Q: How can an antibody grip a surface where acidic, basic and greasy side chains lie close together across helices and loops? That is the problem posed by this DUF4145 domain-containing protein from Rhodobacterales.

The target: MMRRLAEVLIIDAYTFRSADDLIRDGDGNLKMMNGLLNEIKSGRTFKLSRNAPKFLEDLKLLGDTAAHSRNYITKKRDIDEFSLKFRMLIEELINLS

The starting antibody Fv: VH: EVQLQESGPSLVKPSQTLSLTCSVTGDSVSRKSWSWIRKFPGNKLEYMGYINKYGRTNYHPSLKSRISITRDTSKNQYYLQLNSVTTEDTATYYCASFAGSVWGAGTTVTVSS VL: DIVLTQSPATLSVTPGDSVSLSCRASQSVGDALHWYQQKSHESPRLLIKYASRLESGIPSRFSGSGSGTDFTLSINSVETEDFGMYFCQQGYDDPFTFGGGTKLEIK

This is the structural model for those sequences.
Amino acid sequence: MMRRLAEVLIIDAYTFRSADDLIRDGDGNLKMMNGLLNEIKSGRTFKLSRNAPKFLEDLKLLGDTAAHSRNYITKKRDIDEFSLKFRMLIEELINLS
Amino acid sequence: EVQLQESGPSLVKPSQTLSLTCSVTGDSVSRKSWSWIRKFPGNKLEYMGYINKYGRTNYHPSLKSRISITRDTSKNQYYLQLNSVTTEDTATYYCASFAGSVWGAGTTVTVSS
Amino acid sequence: DIVLTQSPATLSVTPGDSVSLSCRASQSVGDALHWYQQKSHESPRLLIKYASRLESGIPSRFSGSGSGTDFTLSINSVETEDFGMYFCQQGYDDPFTFGGGTKLEIK
Repeated sequence: MMRRLAEVLIIDAYTFRSADDLIRDGDGNLKMMNGLLNEIKSGRTFKLSRNAPKFLEDLKLLGDTAAHSRNYITKKRDIDEFSLKFRMLIEELINLS
Repeated sequence: EVQLQESGPSLVKPSQTLSLTCSVTGDSVSRKSWSWIRKFPGNKLEYMGYINKYGRTNYHPSLKSRISITRDTSKNQYYLQLNSVTTEDTATYYCASFAGSVWGAGTTVTVSS
Repeated sequence: DIVLTQSPATLSVTPGDSVSLSCRASQSVGDALHWYQQKSHESPRLLIKYASRLESGIPSRFSGSGSGTDFTLSINSVETEDFGMYFCQQGYDDPFTFGGGTKLEIK
């Protein structure tokens, strides 16, 4: 799942900075996807490219939509464009680790 | 407990290549991200660059044309190579974990004729 | 490059005094501002990470505050072992940079 890969890379980015306490709740458990996305979008820990916050929101919305509705992305052009943006996000997150 | 130890020459001639080794114990070099930092005479620190868990490197732009950071998982070491040194590269060189929680003792390198 | 300007360059105090060291960034670094101590003949030692988070094993007399561009390291009741150099470092944007340091010395 594309979302699981993004989650792992976000967790790595915080962990290797010794900032993983920012992605844990009050009980010490890792935050769920929405909590992870909200934390990384805050931009307080490291600089993100200008497009990364926007695409992280799209990725969160896709996850939420899949829970309530199937097949959110319907056109081939939309799929290709999404795949490119996802690859660019993953490259950025890998380099942040 | 993670420990870092630098090794390499203490004297290098101008125009030569400076090569340093950081030996890592207590963790695998491939599981974390690792940095090289140097301190010049006069107490100025410079973050030279790092190599991350995925093998990606990041270098200070002023050094990018002559720096290389690499690692060797089988020896559990990572390395600094700095080409074409001048007397301005005289410094104490530190290896450190990326987050800065663990540092080597440092090794002083003098660049002199 | 993000420039970190530390002030004062030197701070002369008597043990027991409380002091504050300033670090100012040329542009916002969020919370990604870290404080290091370096005593004579030692490696740098991380004191504070992410502006205000005390590193494990560091005495509670050390504290940090600030966000964005203005940051402060505070030492409540300086001990004799605290004398040495103090550096701030930003880890927000490449290249990571250090401040010029503040020397804490005995009056």

A: Every binding effect here is a prediction drawn from computer-modelled structures, and nothing is measured. HC and LC mark the antibody's heavy and light chains, each numbered sequentially, and unmarked residues belong to the target. Each variant is compared with the working design, the best so far.

Q: Is LC G30R predicted to be better, worse or a tie?

A: Worse. LC Gly30, in CDR-L1, only grazes target Arg44. Arginine rests against that residue and hydrogen-bonds to the backbone of Ser42 and Gly43, but LC Tyr92 loses its own bond to Gly43. The exchange appears not to pay.

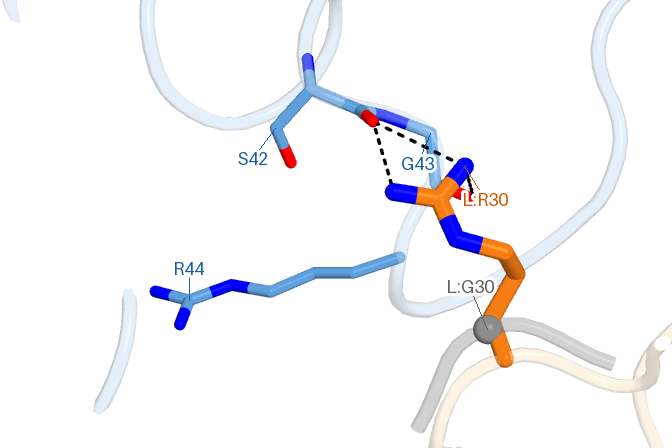
LC G30R beside target Ser42, Gly43 and Arg44, with the old residue gray, the new one orange and the target blue. Dashes in these pictures mark polar contacts in a single prediction; the text goes by what most predictions agree on, which may be fewer bonds.

Q: Do HC K53V, HC R56V and LC D93Y together strengthen predicted binding?

A: No, it weakens greatly. The original side chains form salt bridges with target Asp12, Glu91 and Lys47, respectively. Removing all three may be too costly, but the variant cannot be placed reliably, and no single change can be blamed.

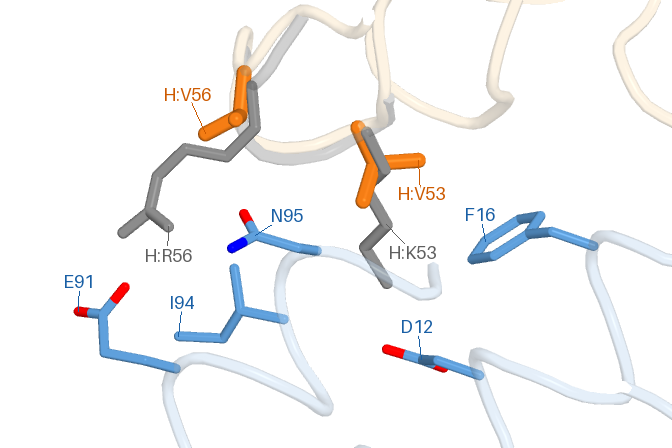
HC R56V and K53V laid onto the earlier pose, near target Asp12, Phe16 and Glu91.

Q: With LC Y92F, does the modelled binder become less sticky?

A: No, about equally sticky, so tyrosine stays. Without its hydroxyl, this CDR-L3 ring loses the hydrogen bond to Gly43, but it still lies against Phe46 and Lys47 and now meets Thr45. The hydroxyl seems dispensable.

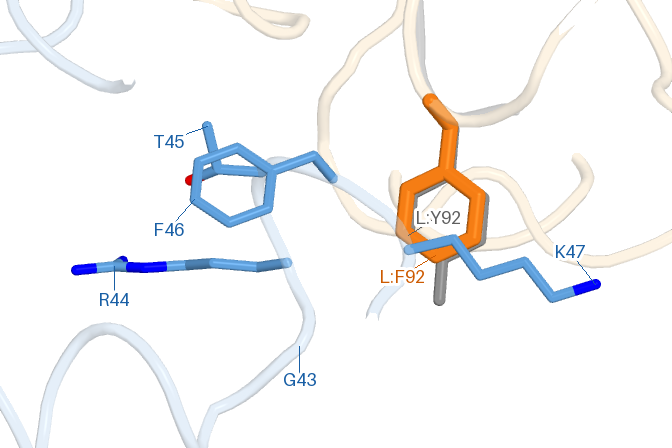
LC Y92F along the target loop from Gly43 to Lys47.

Q: How would you tag the prediction for HC Y54T: better, worse or tie?

A: Worse. This CDR-H2 tyrosine covers Leu9, Ile94 and Ser97 and hydrogen-bonds to Asp12, whereas threonine makes no lasting contact. HC Ser33 and HC Asn52 also lose bonds to the target backbone, though HC Arg56 gains one. The large ring probably helps seat its neighbors.

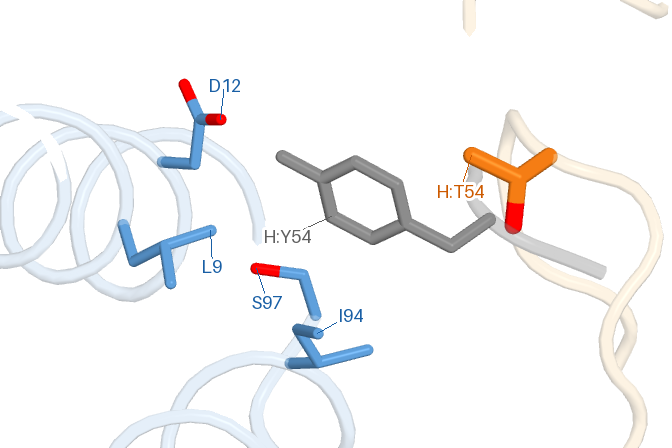
HC Y54T with target Leu9, Asp12, Ile94 and Ser97.

Q: Is HC N52P expected to bind more strongly than the working design?

A: No, more weakly. The CDR-H2 asparagine bonds to the backbone of Ile94, while proline has no hydrogen to donate and only brushes Ser97. The salt bridges to Asp12 and Glu91 vanish too, suggesting that proline disturbs the loop.

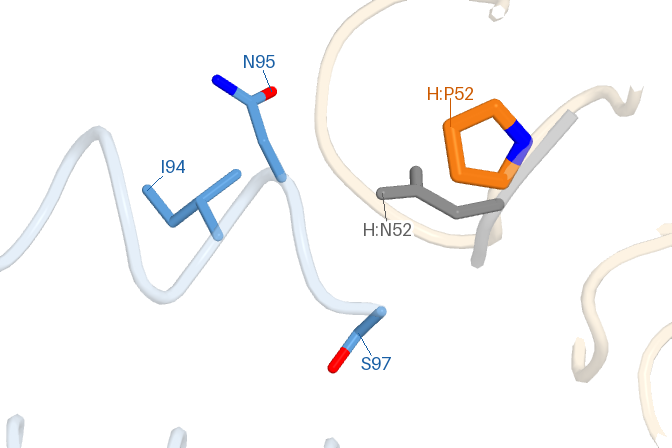
HC N52P near target Ile94, Asn95 and Ser97.

Q: Do LC G30A, K49F and Y50F make the binder less sticky in the model?

A: Yes, far less. LC Gly30 and the framework residue LC Lys49 hardly reach the target, while LC Tyr50 in CDR-L2 lies against Arg17, Ala19 and Thr45. No dependable structure emerges to show which change does the harm.

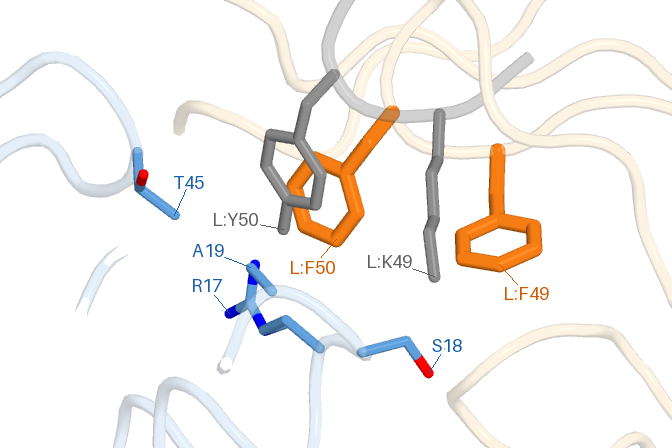
LC Y50F and K49F with target Arg17, Ser18, Ala19 and Thr45.

Q: Better, worse or tie: what is predicted for LC G30D?

A: Far worse, with no trustworthy binding arrangement. Glycine's faint contact with Arg44 does not explain this. Perhaps CDR-L1 needs its small size or backbone freedom more than a charge to match that arginine.

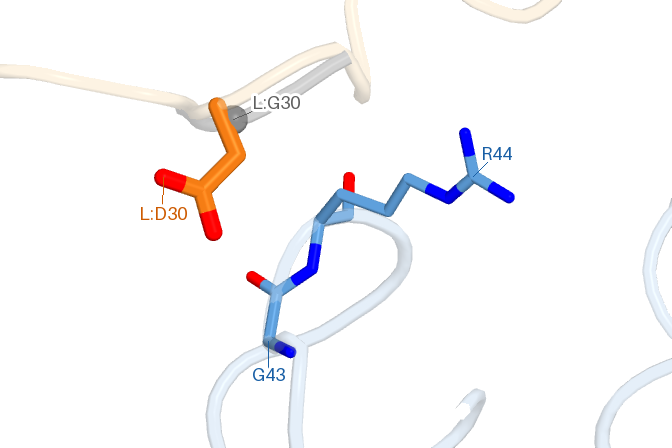
LC G30D laid onto the earlier pose, beside target Gly43 and Arg44.

Q: Does HC S101I bring stronger predicted binding?

A: Yes, and it joins the working design. The CDR-H3 serine has no stable contact, whereas isoleucine just reaches Ser18, and HC Phe98 now meets Ser97. With so little direct contact, the benefit may come from how the loop sits.

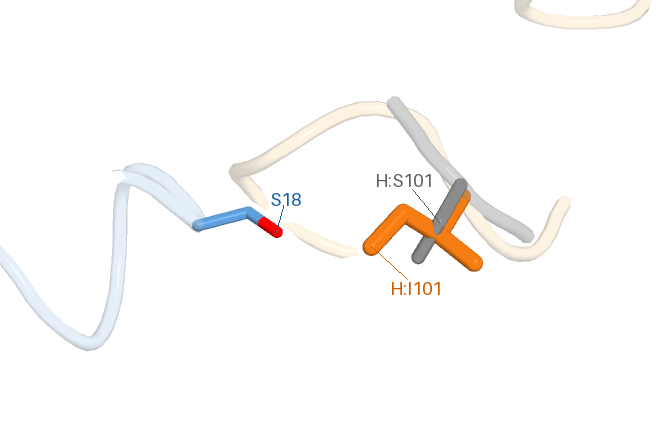
HC S101I near target Ser18.

Q: Is the binder expected to be less sticky with LC D93Y alone?

A: Yes, less sticky. The CDR-L3 aspartate forms a salt bridge with Lys47, but tyrosine can only lean on it. LC Tyr92 also loses its backbone bond to that lysine. Extra bulk seems a poor substitute for the charge.

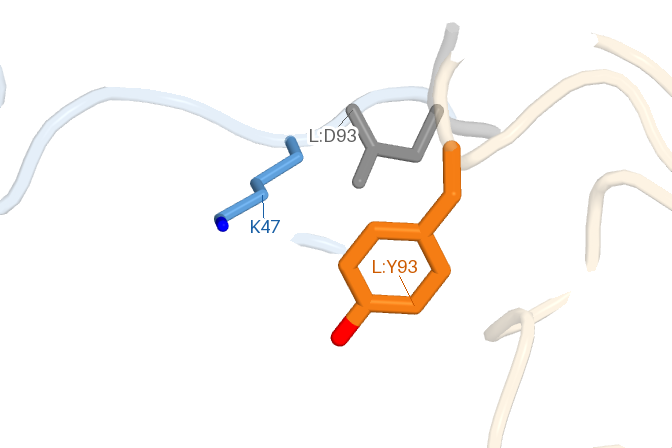
LC D93Y beside target Lys47.

Q: Which tag fits the prediction for HC N52W?

A: Far worse. Asparagine fits against Ser97 while bonding to Ile94, and the tryptophan variant finds no convincing fit. Taken with the proline result, this suggests a need for a compact hydrogen-bond donor.

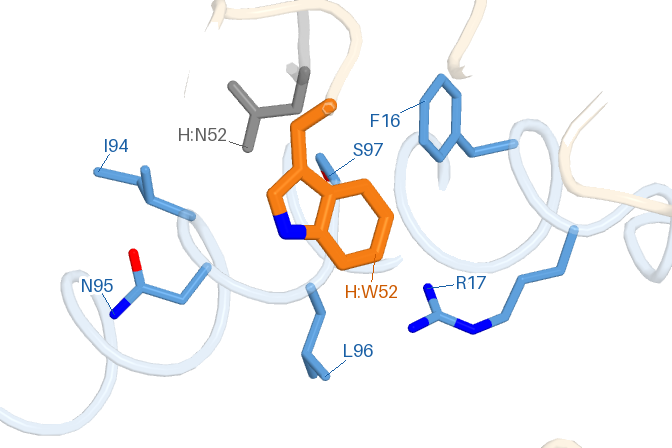
HC N52W with target Phe16, Arg17 and Ile94 through Ser97.

Q: Do HC K32S, K53S and R56G tighten computed binding?

A: No, it weakens sharply, and the binder's placement is uncertain. Both lysines, in CDR-H1 and CDR-H2, touch Phe16, while HC Lys53 and HC Arg56 pair with Asp12 and Glu91. Shortening all three probably strips away packing and charge pairing together.

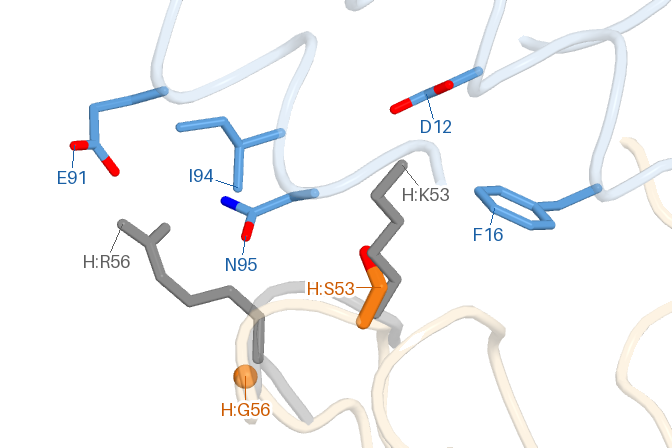
HC K53S and R56G laid onto the earlier pose, near target Asp12, Phe16 and Glu91.

Q: With HC K53V alone, does predicted stickiness fall?

A: No, it rises, and the change is kept. Valine gives up the Asp12 salt bridge but stays against Phe16. HC Lys32 leaves that ring, and the backbone of LC Gly91 gains a bond to Arg17. A compact hydrophobic group may suit Phe16 better than lysine, whose charge is costly to withdraw from water.

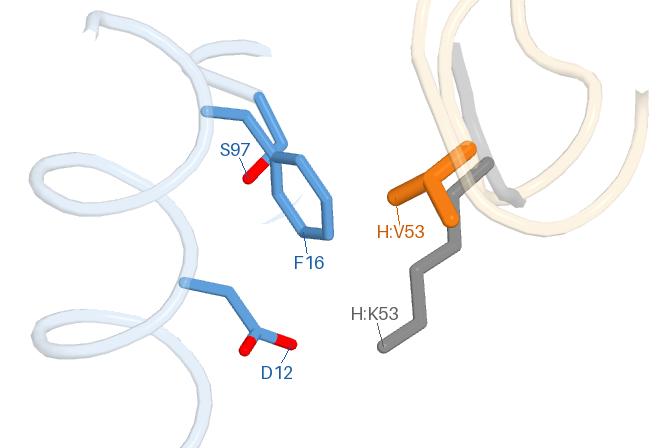
HC K53V with target Asp12, Phe16 and Ser97.

Q: Is HC F98R modelled as better, worse or a tie?

A: A tie, so it is not adopted. The CDR-H3 phenylalanine contacts Phe16, Arg17 and Ser97. Arginine bonds to the backbone of Ser97 but brings a positive charge near Arg17, which loses its packing with HC Ala99 and LC Tyr50. Gains and costs may cancel.

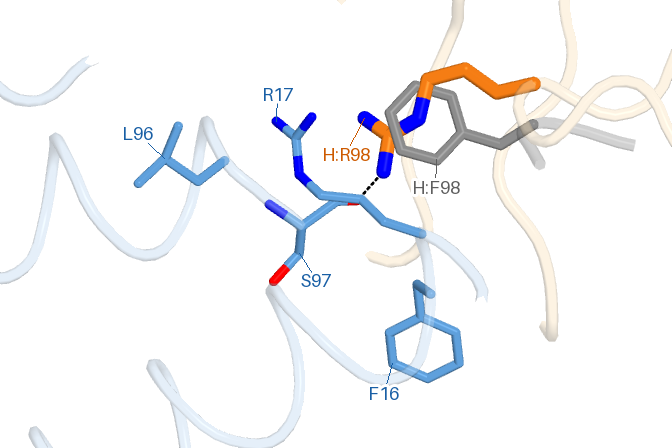
HC F98R among target Phe16, Arg17, Leu96 and Ser97.

Q: Is stronger binding predicted for HC N52W and F98D with LC Y92I?

A: No, much weaker binding, with no reliable structure. These replace the asparagine bonded to Ile94 and the rings lying against Phe16 and Phe46. HC N52W is already very damaging alone, so little can be inferred about the other two.

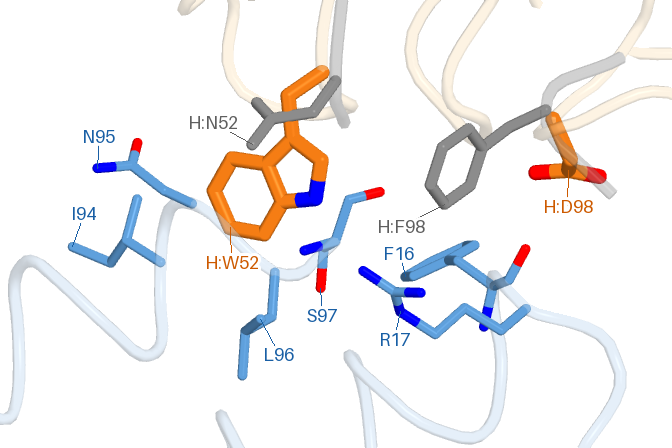
HC N52W and F98D laid onto the earlier pose, near target Phe16, Arg17, Ile94 and Ser97.

Q: Does LC G30Q leave the modelled binder less sticky?

A: Yes, much less, and it has no clear placement. Glycine skims Gly43 and Arg44. Positive, negative and neutral replacements all lose here, which points to space or loop shape more than charge.

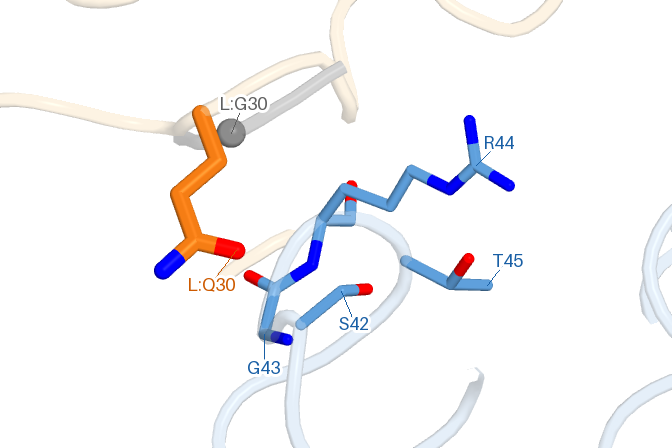
LC G30Q laid onto the earlier pose, beside target Ser42 through Thr45.

Q: What tag does the prediction give HC A99P?

A: A tie, leaving the working design unchanged. Alanine and proline both rest on Arg17 from CDR-H3, and LC Tyr92 adds a contact with Thr45. The loop apparently tolerates the stiffer residue.

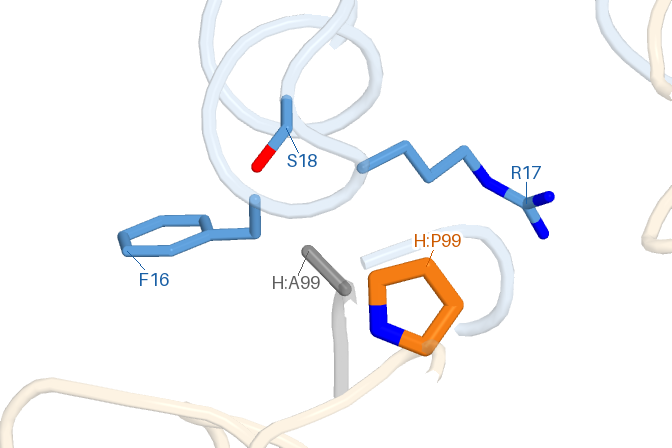
HC A99P near target Phe16, Arg17 and Ser18.

Q: Do HC F98R and A99P with LC A32N strengthen predicted binding?

A: Yes, and all three are kept. HC Arg98 bonds to Ser97 and lies against Arg17 despite their like charges, while HC Pro99 touches Arg17 and Ser18. In CDR-L1, LC Asn32 bonds to the backbone of Thr45, replacing alanine's backbone bond to Arg44. HC Asn52, HC Arg56 and LC Asp31 gain hydrogen bonds, while HC Ser33 and LC Tyr92 each lose one. Both HC changes tie individually, but LC A32N is untested alone, so the credit belongs to the combination.

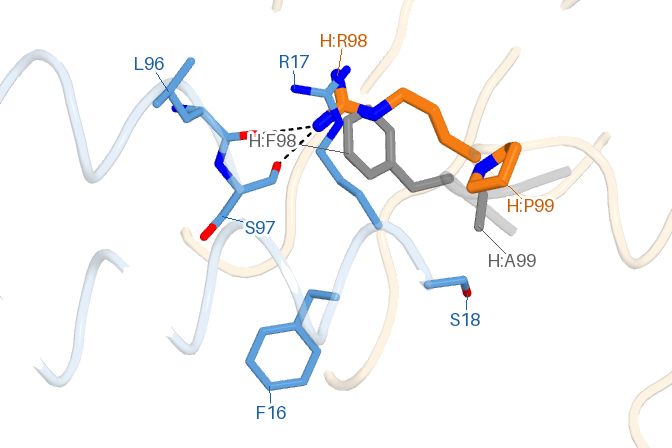
HC F98R and A99P with target Phe16, Arg17, Ser18 and Ser97.

Q: Which design comes out best overall?

A: The one carrying HC K53V, F98R, A99P and S101I with LC A32N. It is predicted to bind far better than the start, through a confidently modelled interface.

Its sequence: VH: EVQLQESGPSLVKPSQTLSLTCSVTGDSVSRKSWSWIRKFPGNKLEYMGYINVYGRTNYHPSLKSRISITRDTSKNQYYLQLNSVTTEDTATYYCASRPGIVWGAGTTVTVSS VL: DIVLTQSPATLSVTPGDSVSLSCRASQSVGDNLHWYQQKSHESPRLLIKYASRLESGIPSRFSGSGSGTDFTLSINSVETEDFGMYFCQQGYDDPFTFGGGTKLEIK

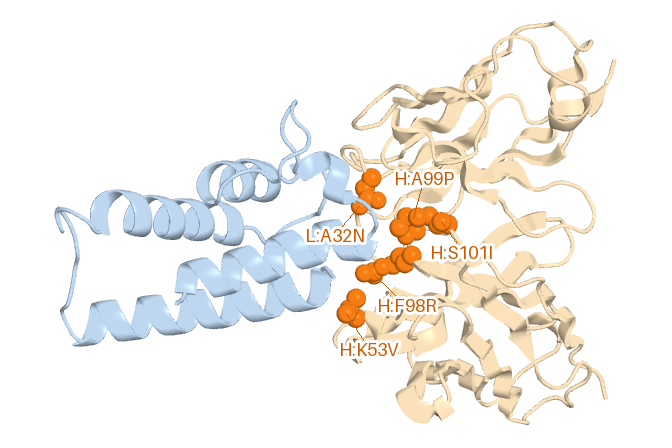
The whole final complex, with the target pale blue, the binder pale orange and the side chains that differ from the start as orange spheres.

Q: What does this target want from a binder?

A: Against the helices, the predictions favor a compact hydrogen-bond donor at HC 52, valine at HC 53 beside Phe16, and tyrosine at HC 54 across Leu9 and Ile94. HC Arg56 pairs with Glu91, though its contribution is never isolated. In CDR-H3 they favor HC Ile101, along with HC Arg98 and HC Pro99 when LC Asn32 accompanies them.

Along the target loop from Gly43 to Lys47, they favor glycine at LC 30 and an acid at LC 93, and accept either tyrosine or phenylalanine at LC 92.

They argue against adding a side chain at LC 30, putting proline or tryptophan at HC 52, shrinking HC Tyr54, or removing several salt bridges at once. Each bridge needs judging separately, since predicted binding improves when valine replaces the lysine paired with Asp12 but suffers when tyrosine replaces the aspartate paired with Lys47.